The starting design is an 84-residue helical minibinder, modelled against the β-strands of a single-stranded DNA-binding protein from Staphylococcus. All structures and binding effects described here are computed, so experiments might show something different.

Target sequence: MNNINHFQAVGIINRPPSFYEKEESYFVTFTVAVTREYLSKKQKPITDYLNCKAFGNIALQIHETIQEGITVAISGQIQTRRYIHNDEKRYATELLVSQISPIGAVTIESNTDEFNDE

Starting binder sequence: GEAEDERQVERLERLVERNGGELTQFEEQALSFYADAREKGDEELAARLAAELAGSMPDLAEQVARMSARAIKRVLRRRGVKVN

This is the structural model for those sequences.
Amino acid sequence: MNNINHFQAVGIINRPPSFYEKEESYFVTFTVAVTREYLSKKQKPITDYLNCKAFGNIALQIHETIQEGITVAISGQIQTRRYIHNDEKRYATELLVSQISPIGAVTIESNTDEFNDE
Amino acid sequence: GEAEDERQVERLERLVERNGGELTQFEEQALSFYADAREKGDEELAARLAAELAGSMPDLAEQVARMSARAIKRVLRRRGVKVN
Repeated sequence: MNNINHFQAVGIINRPPSFYEKEESYFVTFTVAVTREYLSKKQKPITDYLNCKAFGNIALQIHETIQEGITVAISGQIQTRRYIHNDEKRYATELLVSQISPIGAVTIESNTDEFNDE
Repeated sequence: GEAEDERQVERLERLVERNGGELTQFEEQALSFYADAREKGDEELAARLAAELAGSMPDLAEQVARMSARAIKRVLRRRGVKVN
């Protein structure tokens, strides 16, 4: 195969994922917020909100294990939808997520770490 | 009736044709779930799915909101999408 379409990102789930289930079909939509390392011209943070979707077992996994406020690593494919609005071509970009892993979700008792150092 | 359903079908088919001639996998699944939610009278779920569709193609969400669930399902069946 000569074509490569793959994305990777790390960011924060900034609101609860939206999960939909009908019979044995599952899909989920969610947003991953990724803040750039540099400020805008007006000295404010710039955050990219990545529109993500997943289907099937990954969608079910997200529904069961992923909640607002956690940091995740995601990967998958970039997809676009071309449409016409007001006689102009527009593109919506969406990320098809095929892998998701919480970052720092390993439960380590914080007080345990402090006690071990002391 | 049937005549109104067929007019609704034609309008949605024309919208799809103007926008590439194909529904995406996401649009197919979301429309299928939306039509079912409308039939069940689940207004909250239907509204959530309409918002999802608007994120893909705003005119699609607007068009299907004006259609019966039966007409929506007819379009989906003609395009090979599994519906009830």

Binder helix 2 lays Gln25, Phe26, Gln29, Ala30 and Phe33 across an aromatic surface formed by target Tyr20, Phe27 and Phe55, while binder Ser32 and Asp36 meet target Lys22. From helix 3, Leu45, Arg48, Leu49 and Glu52 gather around target Tyr20. Another patch, around target Arg81 and Tyr83, is held by binder residues including Asn19, Glu22, Glu27 and Met57. Each step mutates the reference, meaning the best binder so far, and is compared with it. Target residues are always labelled as such.

Step 1 combines Asn19→Tyr in helix 1 with Ala30→Leu in helix 2, and the variant is predicted to bind far worse. In the reference, Asn19 hydrogen-bonds to target Arg81 and the backbone of target Ile84, and Ala30 rests on target Phe27. The variant cannot be placed reliably. Either larger side chain might crowd its site, but their effects are not separated.

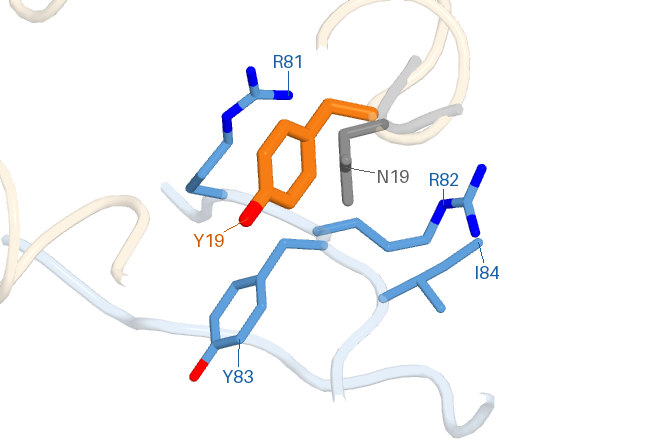
Asn19→Tyr overlaid on the reference pose beside target Arg81, Arg82, Tyr83 and Ile84, with the old side chain gray, the new one orange and target residues blue. Only one of the repeated predictions is pictured each time, with dashes for its possible hydrogen bonds; the text follows the consensus of the predictions, so the two can differ.

In step 2, Ser56→His in helix 3, the modelled interface improves. Serine hardly reaches the target, whereas histidine hydrogen-bonds to target Lys53 and Glu94 and lies against target Arg81. A longer side chain that can both donate and accept hydrogen bonds plausibly suits this patch of mixed charge. Although salt bridges from Arg18 to target Asp87 and from Asp36 to target Lys22 are lost, His56 is carried forward.

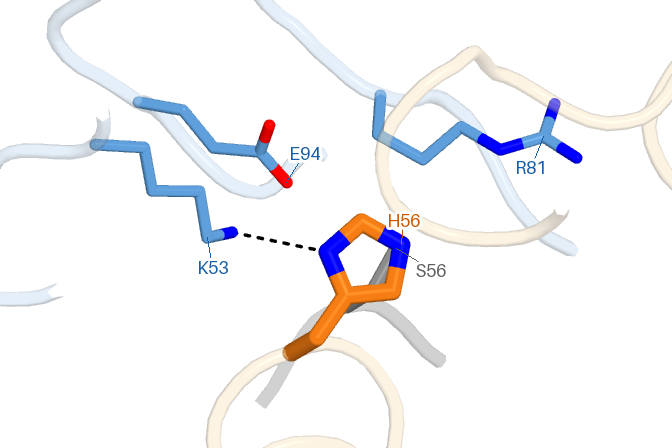
Ser56→His with target Lys53, Arg81 and Glu94.

Step 3, Asp59→Tyr in helix 4, gives a poorer predicted binder. In the current reference, Asp59 both touches target His85 and hydrogen-bonds to it. Tyrosine keeps the contact without the bond, suggesting that the ring does not make up for the lost polar interaction. Asp59 stays.

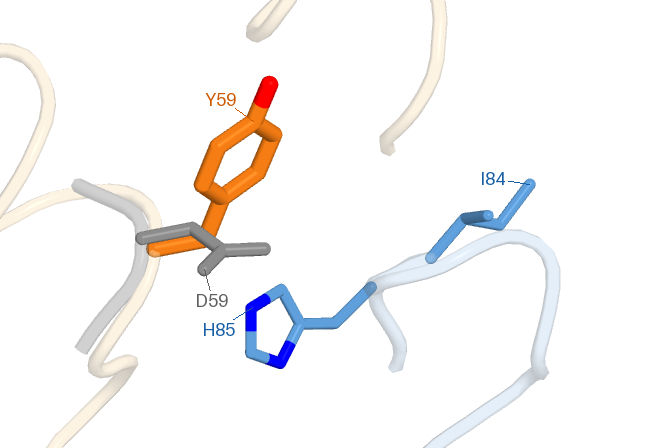
Asp59→Tyr beside target Ile84 and His85.

Step 4 pairs Arg48→Val with Leu49→Met in helix 3, and computed binding goes down sharply. Both original residues lie against target Tyr20; Arg48 also bonds to the backbone of target Phe19, and Leu49 reaches target Phe27. No dependable arrangement emerges for the variant, which is dropped. Valine could not make arginine's side-chain bond, though methionine may also fit poorly.

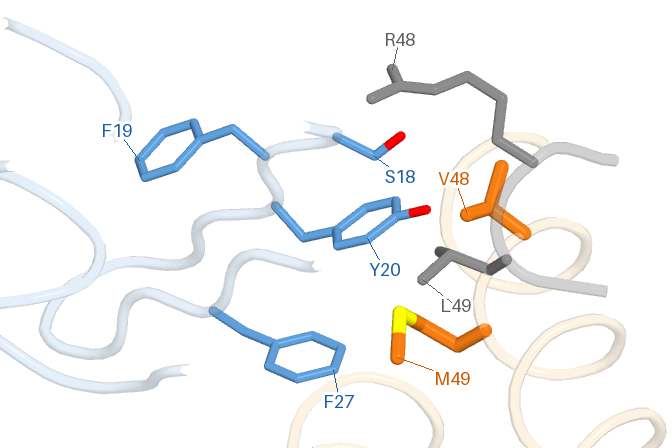
Arg48→Val and Leu49→Met near target Ser18, Phe19, Tyr20 and Phe27.

The loop mutation of step 5, Met57→Asp, is predicted to be tolerated, with little net change. Aspartate keeps methionine's contact with target Tyr83 but leaves target Arg81, which also loses its bonds to binder Asn19, Glu22 and Glu27. New backbone hydrogen bonds, from Arg18 to target Arg82 and from His56 to target Arg81, may compensate. The reference keeps Met57.

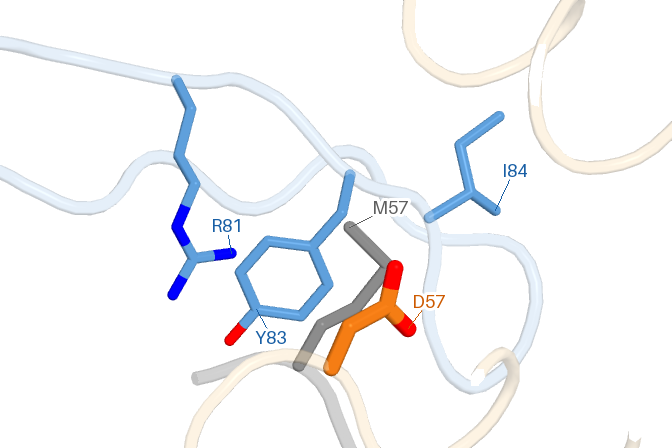
Met57→Asp with target Arg81, Tyr83 and Ile84.

With Gln25→His and Phe26→Ser in step 6, the modelled interface deteriorates severely. Both helix 2 positions originally contact target Phe55, and Phe26 also meets target Phe27 and Lys53. The variant's position on the target is uncertain. Removing a large nonpolar side chain from this surface is a likely cause, although His25 may contribute. Neither mutation is kept.

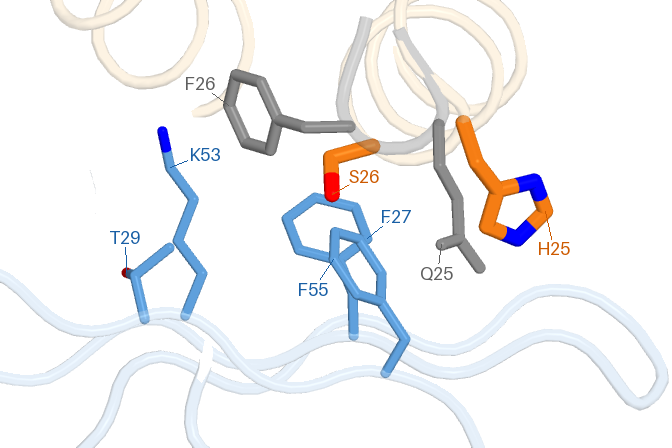
Gln25→His and Phe26→Ser overlaid on the reference pose, with target Phe27, Thr29, Lys53 and Phe55.

Step 7 introduces Asp36→Trp in helix 2 and Leu49→Tyr in helix 3, a pair predicted to be highly damaging. Position 36 still touches target Lys22 and position 49 still touches target Tyr20 and Phe27, but Leu45 loses contact with target Tyr20. These modest changes do not fully explain the drop; crowding or the removal of negative charge beside the lysine could be involved. The reference stands.

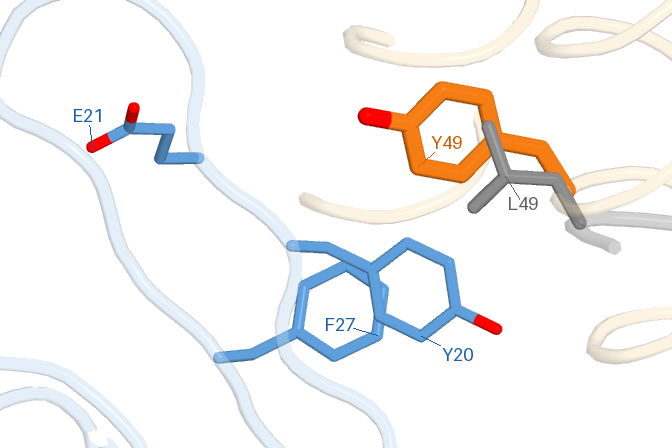
Leu49→Tyr among target Tyr20, Glu21 and Phe27.

In step 8, His56→Asp, computed binding goes down. Aspartate forms a salt bridge with target Lys53 but gives up histidine's contacts with target Glu94 and Arg81. Elsewhere, Asp36 regains its bridge to target Lys22, while Asp59 leaves target His85 and Arg48 loses its bond to target Phe19. An acid may suit the lysine yet repel the nearby glutamate. His56 remains.

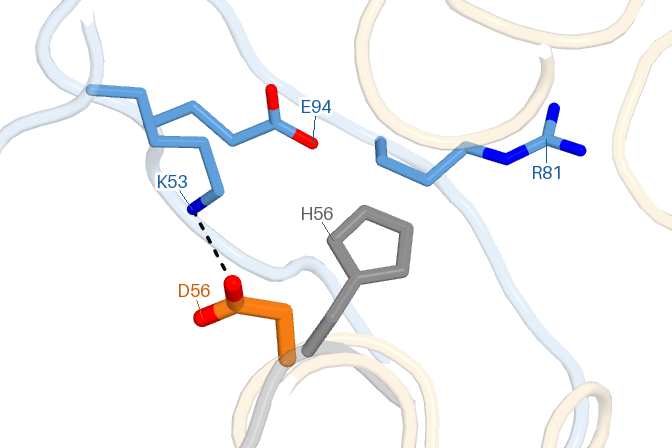
His56→Asp beside target Lys53, Arg81 and Glu94.

Step 9 makes Gln29→Tyr in helix 2 and Val83→Asn in the terminal loop, yielding a better predicted binder. Tyrosine retains glutamine's contacts with target Phe27 and Phe55 and extends to target Ser25 and Tyr26. Binder position 83 only grazes the target before and after. Broader packing at position 29 is a plausible explanation, but neither mutation is tested alone. Both enter the reference.

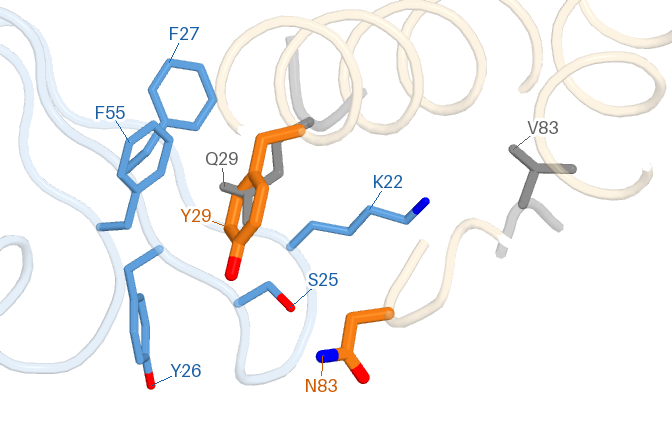
Gln29→Tyr and Val83→Asn with target Lys22, Ser25, Tyr26, Phe27 and Phe55.

After Ala30→Phe in step 10, the design is predicted to bind much worse. Alanine makes only marginal contact with target Phe27 in this reference, and the phenylalanine variant has no reliable placement. Together with the leucine-containing variant of step 1, this suggests that there is little spare room here. Ala30 is retained.

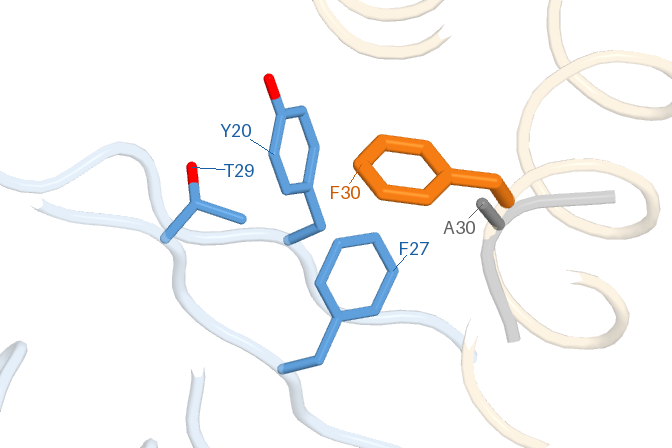
Ala30→Phe near target Tyr20, Phe27 and Thr29.

Step 11, Asn19→Ser with Tyr29→Arg, produces a far poorer predicted binder. Serine keeps the contacts with target Arg81 and Tyr83 but lacks the bond to the backbone of target Ile84. Arginine stays on target Phe27 and Phe55, trading packing against target Ser25 and Tyr26 for a hydrogen bond to the latter's backbone. Either loss could matter, and a restored bridge from Asp36 to target Lys22 does not rescue the pair, which is discarded.

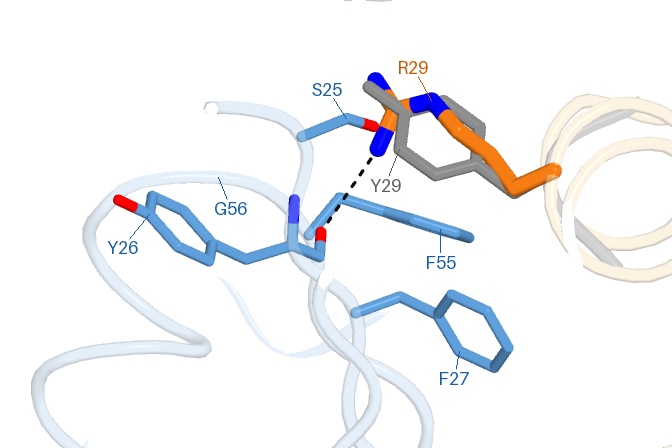
Tyr29→Arg with target Ser25, Tyr26, Phe27, Phe55 and Gly56.

Tyr29→His and Glu52→Ile come together in step 12, and the modelled interface deteriorates greatly. The variant's contacts cannot be assigned with confidence. Isoleucine cannot reproduce the hydrogen bonds from Glu52 to target Tyr20 and Thr29, and histidine offers less packing surface than tyrosine, so either could be responsible. The reference is unchanged.

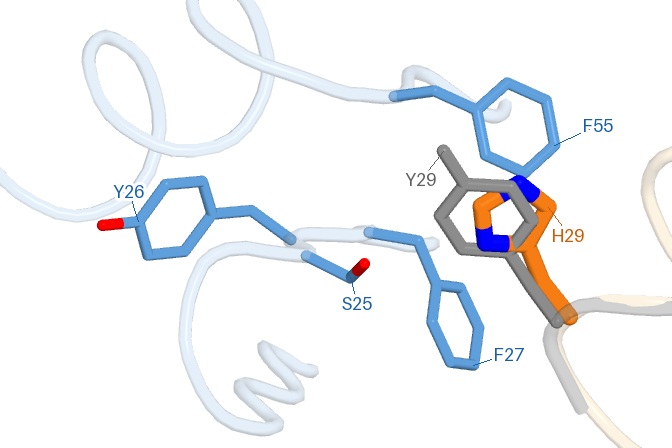
Tyr29→His beside target Ser25, Tyr26, Phe27 and Phe55.

Step 13 makes Glu52→Gln alone, which is predicted to be strongly damaging. Like glutamate, glutamine at this helix 3 site touches and hydrogen-bonds to target Tyr20 and Thr29, so the contacts do not explain the result. One possibility is that a charged carboxylate accepts stronger bonds from these hydroxyl-bearing residues than a neutral amide does. Glu52 stays.

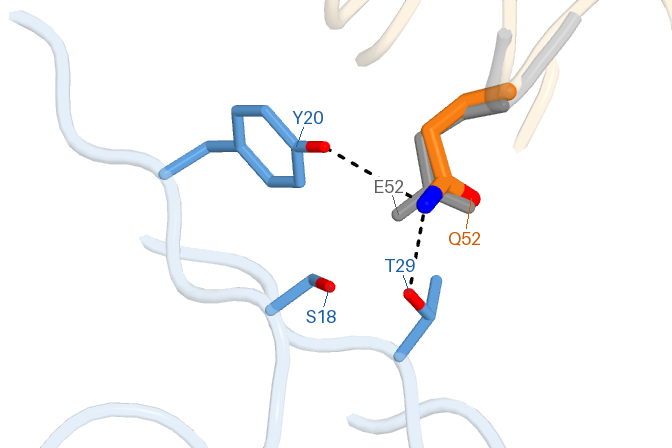
Glu52→Gln with target Ser18, Tyr20 and Thr29.

In step 14, Ser32→Asp in helix 2 accompanies the reversion His56→Ser, and computed binding is about level. Asp32 replaces a hydrogen bond to target Lys22 with a salt bridge and packing. Ser56 loses the bonds to target Lys53 and Glu94, while Met57 withdraws from target Arg81 and Tyr29 from target Tyr26. Given step 2, a gain at position 32 may be offsetting a loss at 56. The pair is not adopted.

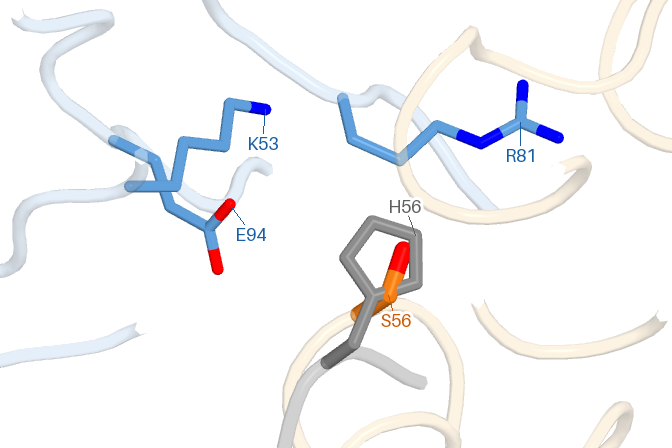
His56→Ser near target Lys53, Arg81 and Glu94.

The variant of step 15, Phe26→Ile, is predicted to bind about as well as the reference. Isoleucine still lies against target Phe27 and Phe55 but no longer reaches target Lys53, and Arg18 leaves target Ile84. Nonpolar bulk thus appears sufficient at position 26, even without a ring. Phe26 nevertheless remains.

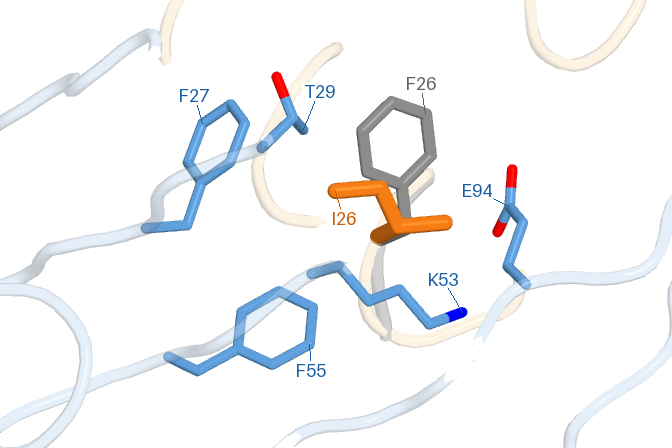
Phe26→Ile among target Phe27, Thr29, Lys53, Phe55 and Glu94.

Step 16 combines His56→Ser with Met57→Asp, and the modelled interface deteriorates. Ser56 now hydrogen-bonds to target Arg81, and Arg18 to target Arg82. However, histidine's bonds to target Lys53 and Glu94 disappear, and target Arg81 loses its packing with both mutated positions and its backbone bonds with binder Asn19 and Glu22. Since Asp57 alone was neutral in an earlier reference, losing histidine is the likelier cost. Both mutations are set aside.

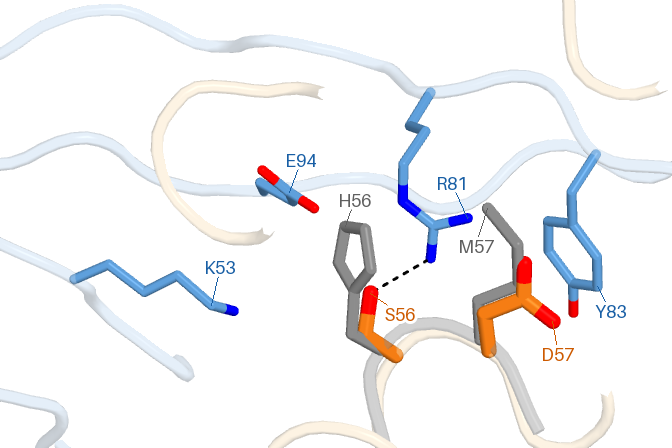
His56→Ser and Met57→Asp with target Lys53, Arg81, Tyr83 and Glu94.

Gln25→Arg, in step 17, is predicted to be tolerated without clear benefit. Arginine rests on target Phe55 as glutamine does, and Asn83 gains a hydrogen bond to target Ser25. The methylene groups common to both side chains may be enough for the contact with the ring. The reference keeps Gln25.

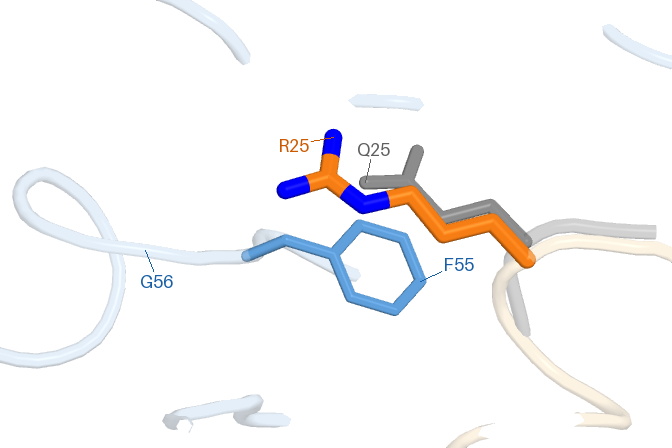
Gln25→Arg beside target Phe55 and Gly56.

Step 18 joins Tyr29→Met with Ser32→Asp, a combination predicted to be advantageous. Methionine covers target Ser25, Tyr26, Phe27 and Phe55, just as tyrosine does, and Asp32 again exchanges a hydrogen bond for packing and a salt bridge with target Lys22. A benefit from this charge pairing would agree with step 14, but flexible methionine may also fit better, and neither change is isolated. Both are carried forward.

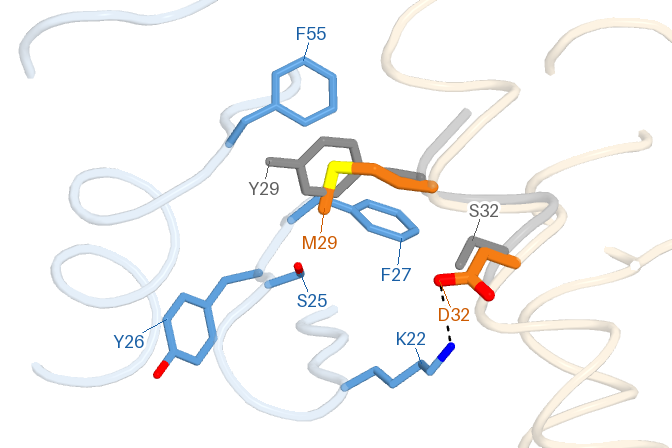
Tyr29→Met and Ser32→Asp with target Lys22, Ser25, Tyr26, Phe27 and Phe55.

The design from step 18 is the best overall and is predicted to bind far better than the start, with a confidently modelled interface. Its net mutations are Gln29→Met, Ser32→Asp, Ser56→His and Val83→Asn.

Final binder sequence: GEAEDERQVERLERLVERNGGELTQFEEMALDFYADAREKGDEELAARLAAELAGHMPDLAEQVARMSARAIKRVLRRRGVKNN

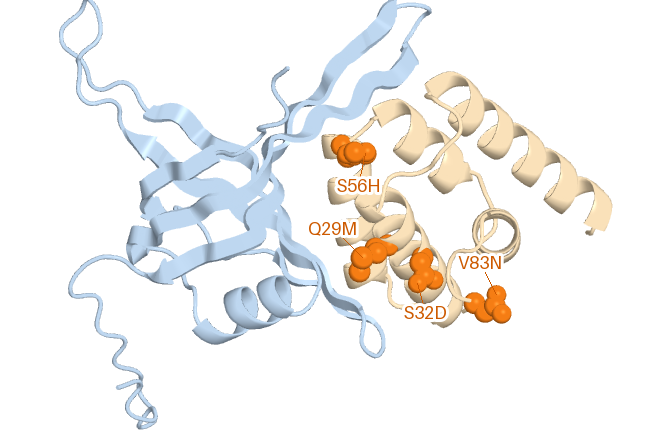
The whole final complex, with the target pale blue, the binder pale orange and side chains that differ from the start as orange spheres.

For this target, the predictions favor nonpolar side chains over the aromatic surface. Binder Phe26 and Met29 cover target Phe27 and Phe55, with isoleucine an acceptable alternative at 26 and tyrosine making the same contacts at 29. Phe33, which is never varied, joins Leu45, Arg48 and Leu49 around target Tyr20, and position 30 is best left small.

Around that surface, the predictions favor closely matched polar groups: glutamate at 52 for target Tyr20 and Thr29, aspartate at 59 for target His85, and probably aspartate at 32 for target Lys22. Histidine is preferred at 56, where in the final model it bonds to target Glu94 and leans on target Arg81. Asn19 appears worth keeping, though it is changed only in pairs, while positions 25 and 57 allow some variation. The changes to avoid are bulk at 30, an amide at 52, aspartate or serine at 56 and tyrosine at 59. Paired mutations also caution, less directly, against serine at 26, arginine or histidine at 29, and reshaping the side chains around target Tyr20.